Designing a nanobody against a UPF0033 domain protein

The starting design is a nanobody that lays its CDR3 loop along a strand of its target, a UPF0033 domain-containing protein from Acetoanaerobium. All structures and outcomes here are predictions from modeled complexes, not measurements.

Target sequence: MIEIDCLGDMCPIPMLRLKAALSKMSSGQSLKLISDHSCVVQNVTDYLKKTKNTIVVDEVMNGIWEIYVTKA

Starting nanobody: QVQLQESGGGLVQPGGSLRLSCAASGFSVSTLATGWFRQAPGKEREFVAASLPSGVITNYADSVKGRFTISTDNAKNTVYLQMNSLNSGDTAVYYCAAARYVTRLRISASNVDYWGQGTQVTVSS

The predicted pose of the binder on its target:
């Protein structure tokens, strides 16, 4: 599973890393993106909802999110 | 055309076991979150179990934890619910569900993209 550690990263860096990883993935492969910025989580989620990819969003600690994305 | 078709429901004695199947078509079970809900007479449809894509992460309602196991067979494109130690509180119509958006490691009924038609499970003594 691909992991993208975006702790401390601001937009647009997490989105660019997400898009780059997704472009290399085959259907059914998963990645995990980690962020501590709610604006990053919102931007990533809003983008992915426009796609057919599957999104799992989990706040694992207060202010720390894990986003799992599975390529359609 | 996406379809989910449940089977394996029936009548079972308390303490017994039953395995439900949900055959999927129109998508691969490896690409969506899949899960099970149930609805008893006069009650709202409630979450039972979810399997996130890849099957690595599963989650269960507290009332079934330790007794029920969700699994997937990618080759058959099928989701299963193994139900053990059944009691009268498990009597319900069980629905297969698939979703692309999941929070808190469970599928919200309002976020389900596809529903099955349901299969009846009856536990009677």
């Amino acid at each position: 599973m691909i992991e993208i550690d975006c702790l401390g990263d601001m937009c647009p860096i997490p989105m660019l890393r997400l898009k780059a990883a997704l472009s290399k993935m085959s259907s059914g492969q998963s990645l995990k993106l980690i962020s501590d910025h709610s604006c990053v989580v919102q931007n990533v989620t809003d983008y992915l909802k426009k796609t057919k990819n599957t999104i799992v969003v989990d706040e694992v600690m207060n202010g720390i999110w894990e986003i799992y994305v599975t390529k359609a | 055309q996406v379809q989910l078709q449940e089977s394996g429901g029936g009548l079972v004695q308390p303490g017994g076991s039953l395995r439900l199947s949900c055959a999927a078509s129109g998508f691969s079970v490896s690409t969506l979150a899949t899960g099970w809900f149930r609805q008893a007479p006069g009650k709202e449809r409630e979450f039972v179990a979810a399997s996130l894509p890849s099957g690595v992460i599963t989650n269960y309602a507290d009332s079934v934890k330790g007794r029920f196991t969700i699994s997937t067979d990618n080759a058959k494109n099928t989701v299963y619910l193994q139900m053990n130690s059944l009691n009268s509180g498990d009597t319900a119509v069980y629905y297969c569900a698939a979703a692309r958006y999941v929070t808190r490691l469970r599928i919200s009924a309002s976020n389900v993209d596809y529903w099955g038609q349901g299969t009846q499970v009856t536990v009677s003594s």

Numbering runs sequentially along each chain, not by an antibody scheme. The binder's Arg100, Val102 and Arg104 form backbone hydrogen bonds with the strand at target Ile55 and Val57. Binder Tyr101 rests against target Ile55 and the helix residues Thr45 and Lys49, while binder Leu105 meets target Asp58. In CDR2, Leu52 covers target Val56, Pro53 covers target Thr54 and Thr70, and Ile57 meets target Tyr68. In CDR1, Thr31 hydrogen-bonds through its backbone to target Thr54.

Each step mutates the parent sequence, the best binder so far, and is compared with it.

1. Q: What happens with phenylalanine in place of Ala33 and aspartate in place of Tyr101?
A: The design ranks far worse, with no reliable pose. Ala33 only grazes target Thr54, but Tyr101 spans the target's helix and strand. Trading that ring for a short, charged group is the likelier cause, though neither mutation is tested alone.

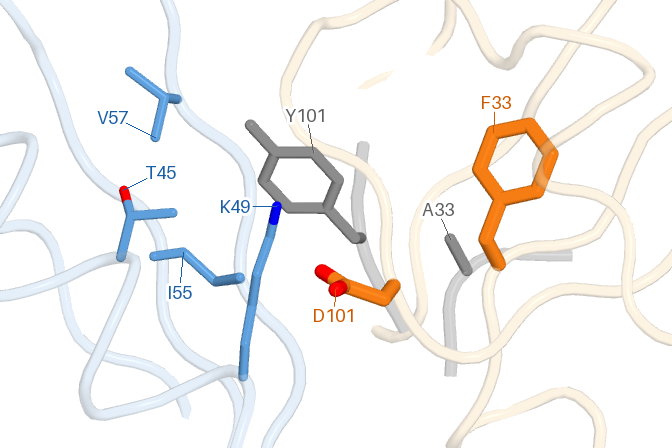
Aspartate in place of Tyr101 and phenylalanine in place of Ala33, with old side chains gray, new ones orange, and target Thr45, Lys49 and Ile55 blue. Throughout, dashed lines are the polar contacts of just the one model drawn; a bond that most other predictions lack is treated as absent in the text.

2. Q: How about asparagine in place of Tyr101 and threonine in place of Leu105?
A: This ranks far worse and cannot be placed confidently. Smaller polar residues probably cannot replace tyrosine's packing on the target helix or leucine's on target Asp58.

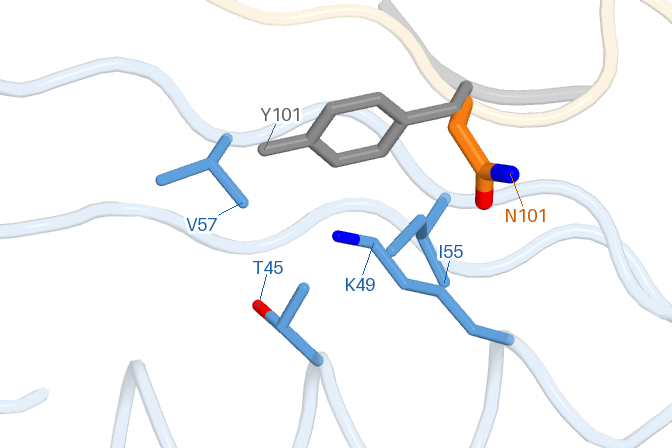
Asparagine in place of Tyr101, near target Thr45, Lys49 and Ile55.

3. Q: What follows from tryptophan in place of Leu52, asparagine in place of Pro53, isoleucine in place of Val102 and glycine in place of Arg104?
A: The variant ranks worse. The backbone bonds survive, as does packing on target Val56. Asn53 gains a hydrogen bond to target Ser30 but gives up proline's contact with target Thr54 and Thr70, possibly a poor trade.

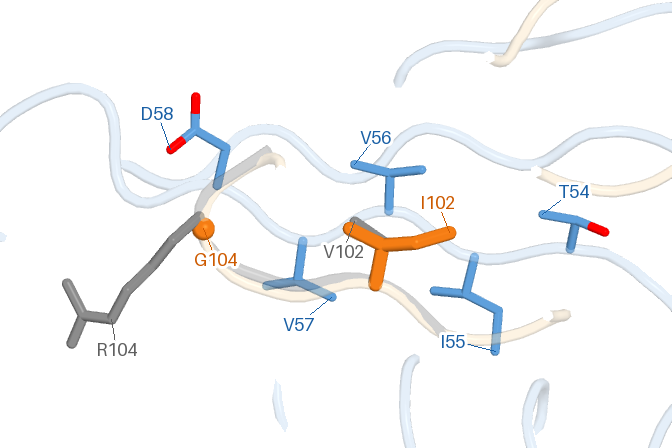
Isoleucine in place of Val102 and glycine in place of Arg104, along target Thr54 to Asp58.

4. Q: What about isoleucine in place of Thr31, valine in place of Leu32, proline in place of Ala99 and histidine in place of Tyr101?
A: Together they rank far worse, leaving the pose uncertain. The first three positions adjoin target Thr54 in the parent sequence. Proline may distort CDR3, and histidine may fill tyrosine's site poorly.

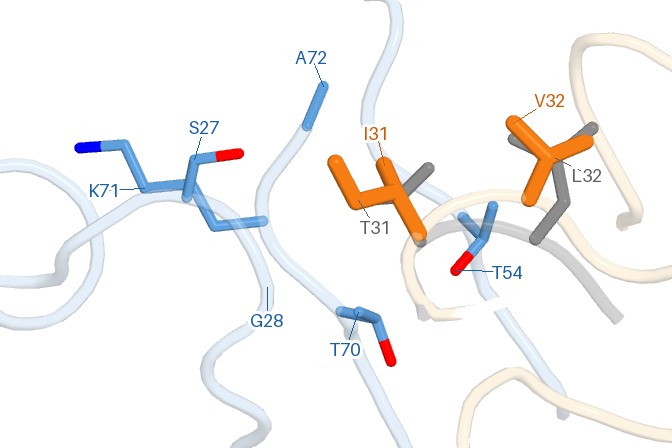
Isoleucine in place of Thr31 and valine in place of Leu32, near target Thr54 and Thr70.

5. Q: And proline in place of Leu32 with histidine in place of Tyr101?
A: The pair ranks far worse, and no dependable complex emerges. Leu32 only brushes target Thr54, so lost tyrosine packing is again a suspect, although proline could also bend CDR1.

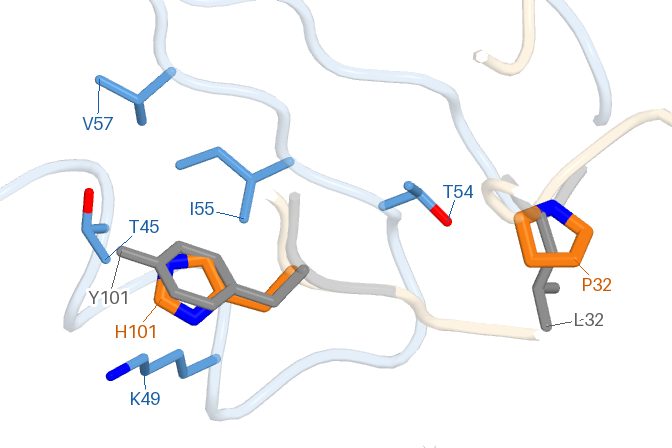
Histidine in place of Tyr101 and proline in place of Leu32, near target Thr45, Lys49 and Thr54.

6. Q: What comes of isoleucine in place of the binder's Val56 and glycine in place of Arg104?
A: This ranks better and becomes the parent sequence. Valine has no lasting target contact, whereas the larger Ile56 reaches target Tyr68, a plausible hydrophobic gain. Gly104 keeps the bond to target Val57, which needs only backbone atoms. Both mutations carry forward, their separate contributions unknown.

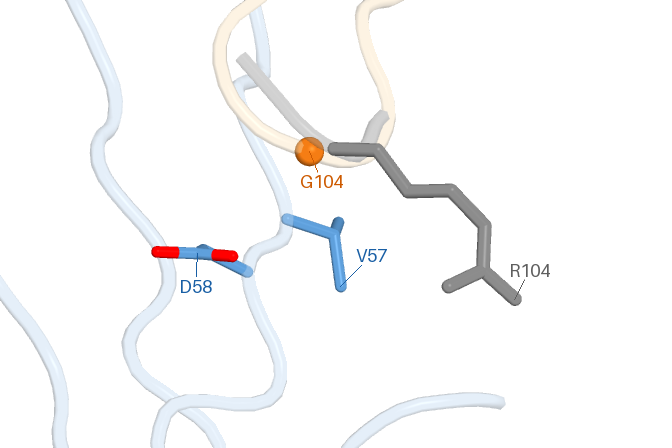
Glycine in place of Arg104, beside target Val57 and Asp58.

7. Q: How do alanine in place of the binder's Ser54 and glycine in place of Leu105 fare?
A: The ranking is about the same, so the parent sequence stays. Alanine skims target Ser30 as serine does. Glycine loses the packing on target Asp58, suggesting that leucine gains little against this charged residue.

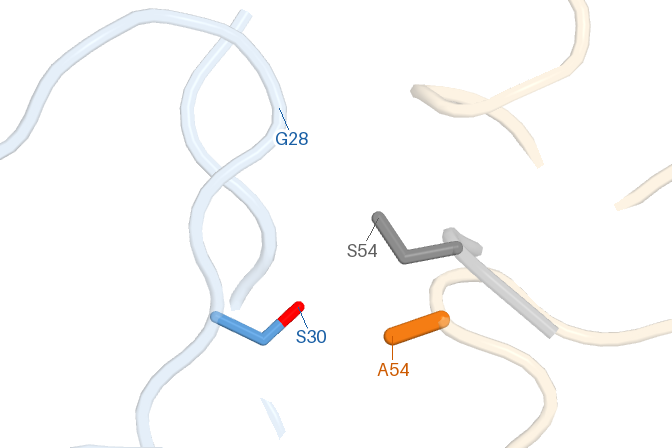
Alanine in place of Ser54, near target Gly28 and Ser30.

8. Q: What happens with proline in place of Leu32 and lysine in place of Pro53?
A: The result ranks far worse and lacks a credible pose. Pro53's compact ring sits on target Thr54 and Thr70, where a long, charged lysine may fit badly. The new CDR1 proline could also contribute.

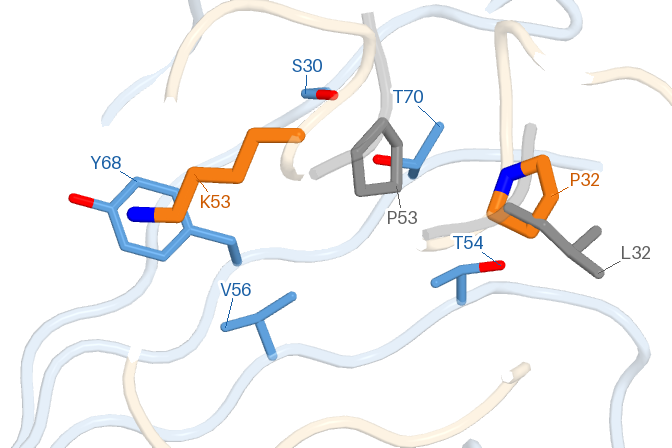
Lysine in place of Pro53 and proline in place of Leu32, overlaid on the parent's pose near target Thr54 and Thr70.

9. Q: What about lysine in place of Arg100 and glutamate in place of Tyr101?
A: These rank far worse, with no convincing placement. Lysine could in principle keep Arg100's backbone bond to target Ile55. Glutamate's charge, although opposite to that of target Lys49, seems no substitute for aromatic packing.

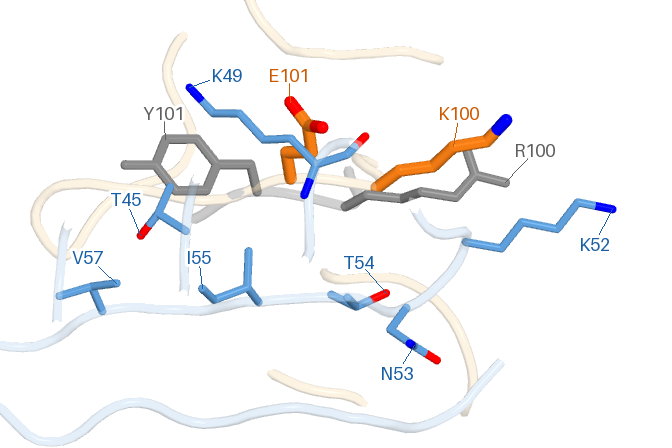
Glutamate in place of Tyr101 and lysine in place of Arg100, near target Thr45, Lys49 and Ile55.

10. Q: What follows from arginine in place of the binder's Ile57 and aspartate in place of Asn111?
A: The design ranks about level, and neither mutation is kept. Packing on target Tyr68 fades to a light touch at binder position 57, so it appears dispensable. Position 111 has no steady contact either way.

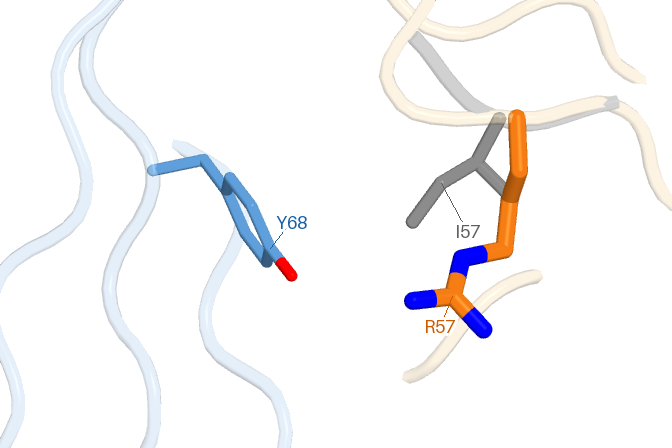
Arginine in place of Ile57, beside target Tyr68.

11. Q: How about tyrosine in place of Leu32, proline in place of Ala99, glycine in place of Leu105 and glutamate in place of Ser110?
A: The combination ranks far worse, its pose unresolved. Of the original residues, only Leu105 packs against the target, and step 7 tolerates its loss. Proline may disturb the backbone just before the paired stretch of CDR3.

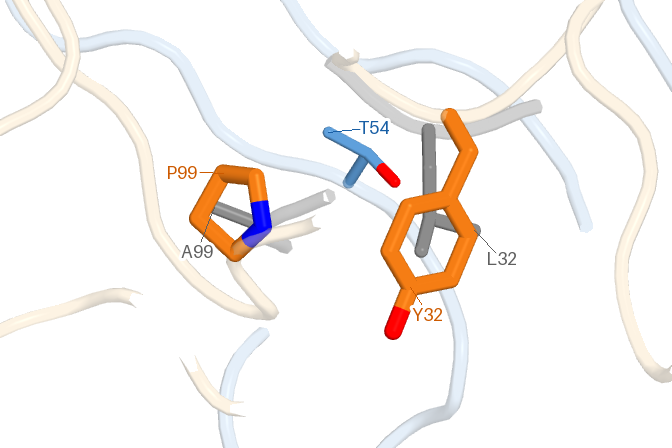
Tyrosine in place of Leu32 and proline in place of Ala99, overlaid on the parent's pose near target Thr54.

12. Q: And tyrosine in place of Leu32 with isoleucine in place of Thr103?
A: The rank is essentially unchanged, and the parent sequence stands. Old and new residues alike only graze target Thr54 and Val57, respectively. Tyr32 alone is therefore an unlikely explanation for step 11.

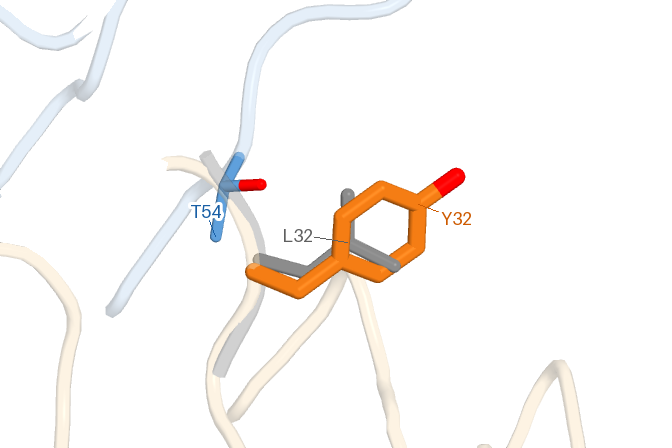
Tyrosine in place of Leu32, near target Thr54.

13. Q: What comes of leucine in place of Pro53, tyrosine in place of Ile56, threonine in place of Val102 and proline in place of Leu105?
A: This set ranks far worse. Leu53 meets target Tyr68 instead of Thr54 and Thr70, and Tyr56 merely brushes target Met1 and Tyr68. Thr102 keeps its backbone bonds but stops packing on target Val56, while Pro105 leaves target Asp58. Strand pairing apparently needs support from side chains.

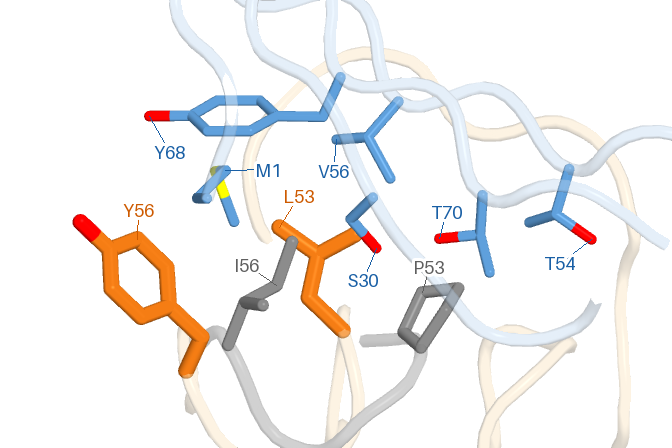
Leucine in place of Pro53 and tyrosine in place of Ile56, near target Met1, Thr54, Tyr68 and Thr70.

14. Q: What happens with arginine in place of Ile57, threonine in place of Arg100, tyrosine in place of Thr103 and arginine in place of Leu105?
A: The variant ranks better, and all four mutations enter the parent sequence. Arg105 forms a salt bridge with target Asp58, and Tyr103 lies against target Val57, which threonine hardly reaches. Thr100 keeps the backbone bond to target Ile55, while Arg57 only skims target Asp58 and Tyr68. The charge pair and added packing are plausible causes, but neither is isolated.

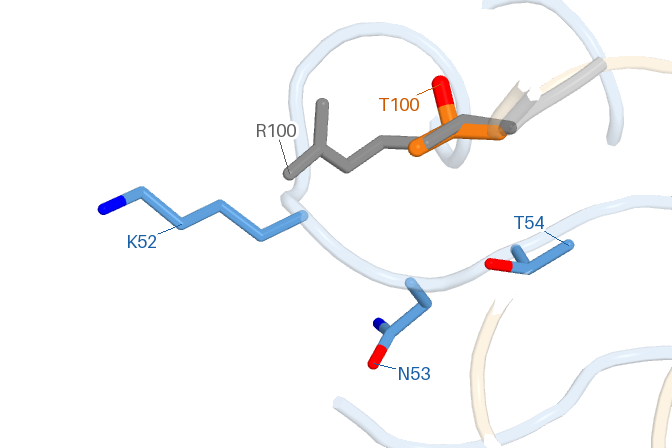
Threonine in place of Arg100, near target Lys52, Asn53 and Thr54.

15. Q: What about aspartate in place of Leu32, histidine in place of Ser54, tryptophan in place of Thr100 and tyrosine in place of Gly104?
A: It ranks far worse and yields no trustworthy pose. In the parent sequence, Ser54 now hydrogen-bonds to target Ser30, and Thr100 and Gly104 pair with the target strand. Bulky rings may crowd these sites, and aspartate adds charge near target Thr54.

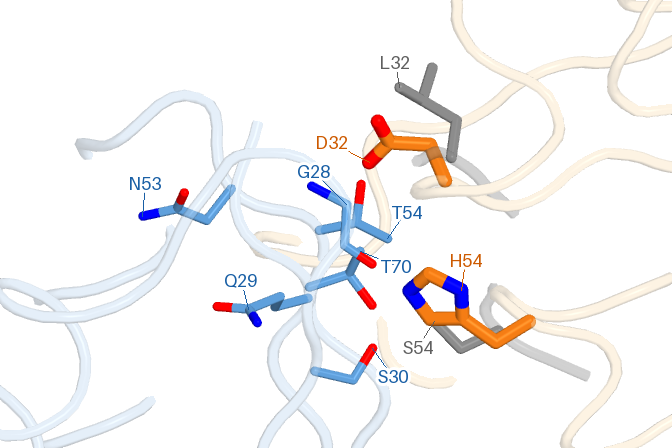
Histidine in place of Ser54 and aspartate in place of Leu32, overlaid on the parent's pose near target Ser30 and Thr54.

16. Q: How do histidine in place of Ala33, tryptophan in place of Ile56, methionine in place of Tyr101 and tyrosine in place of Arg105 fare?
A: They rank far worse, with no reliable arrangement. The residues holding target Tyr68, the helix and Asp58 all change at once, so blame cannot be assigned.

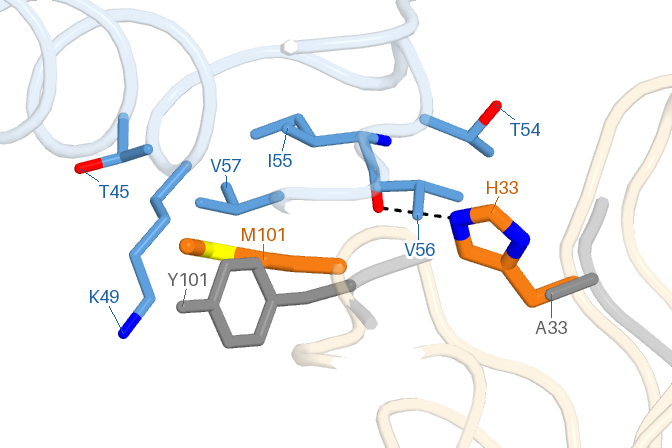
Methionine in place of Tyr101 and histidine in place of Ala33, near target Thr45, Lys49 and Thr54.

17. Q: What follows from glutamine in place of Ser54 and methionine in place of Val102?
A: The pair ranks worse. Gln54 bonds to the backbone of target Gly28 instead of to Ser30. Met102 retains valine's contacts, and binder Ile56 gains one with target Met1. The moved hydrogen bond or methionine's flexibility may be the cost.

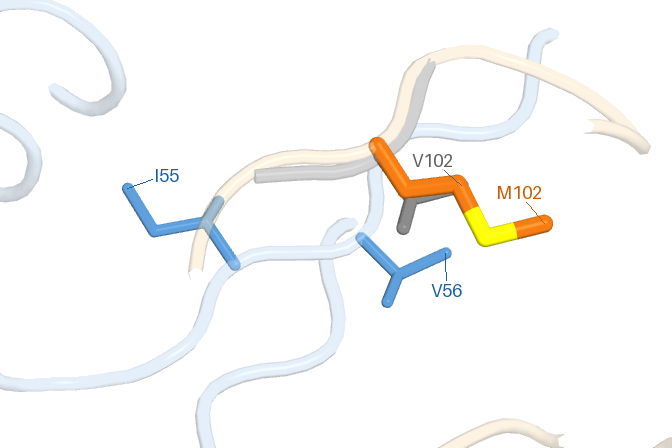
Methionine in place of Val102, beside target Ile55 and Val56.

18. Q: What about valine in place of Thr31 and asparagine in place of Thr100?
A: This design ranks worse. The backbone bonds to target Thr54 and Ile55 both persist, so the contacts do not explain the drop.

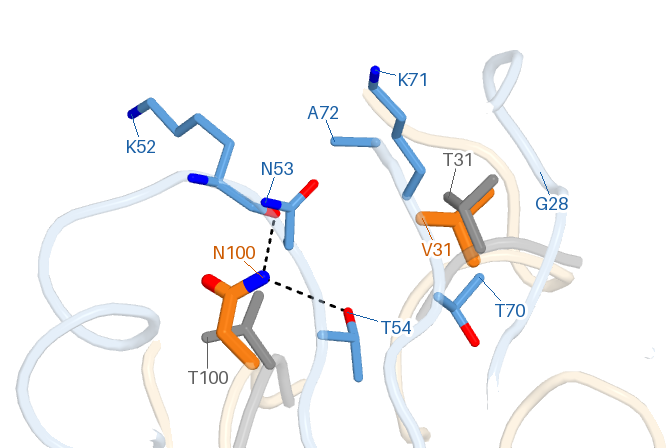
Valine in place of Thr31 and asparagine in place of Thr100, near target Lys52, Thr54 and Thr70.

The best design comes from step 14 and carries Ile56, Arg57, Thr100, Tyr103, Gly104 and Arg105. It ranks far better than the start, and its interface is predicted with moderate confidence.

Final nanobody: QVQLQESGGGLVQPGGSLRLSCAASGFSVSTLATGWFRQAPGKEREFVAASLPSGIRTNYADSVKGRFTISTDNAKNTVYLQMNSLNSGDTAVYYCAAATYVYGRRISASNVDYWGQGTQVTVSS

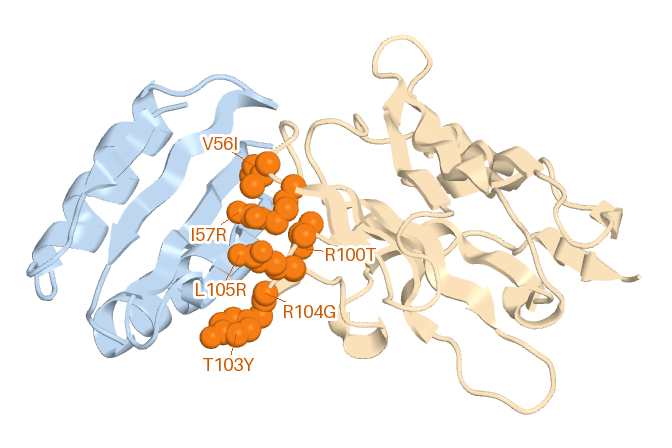
The final complex, with the target pale blue, the binder pale orange and side chains that differ from the start as orange spheres.

The predictions favor a binder whose positions 100, 102 and 104 pair through their backbones with target Ile55 and Val57. Around this, they favor Tyr101 against the target helix, compact Val102 on target Val56, and Pro53 on target Thr54 and Thr70. Binder Thr31 and Ser54 add hydrogen bonds, and Leu52 adds packing. Improvements come with an aliphatic residue at 56 reaching target Tyr68, an aromatic at 103 on target Val57, and a positive charge at 105 facing target Asp58.

They disfavor replacing Tyr101, Pro53 or Val102, putting proline at 32 or 99, and enlarging Ala33. Every such variant ranks worse or far worse, though always alongside other mutations.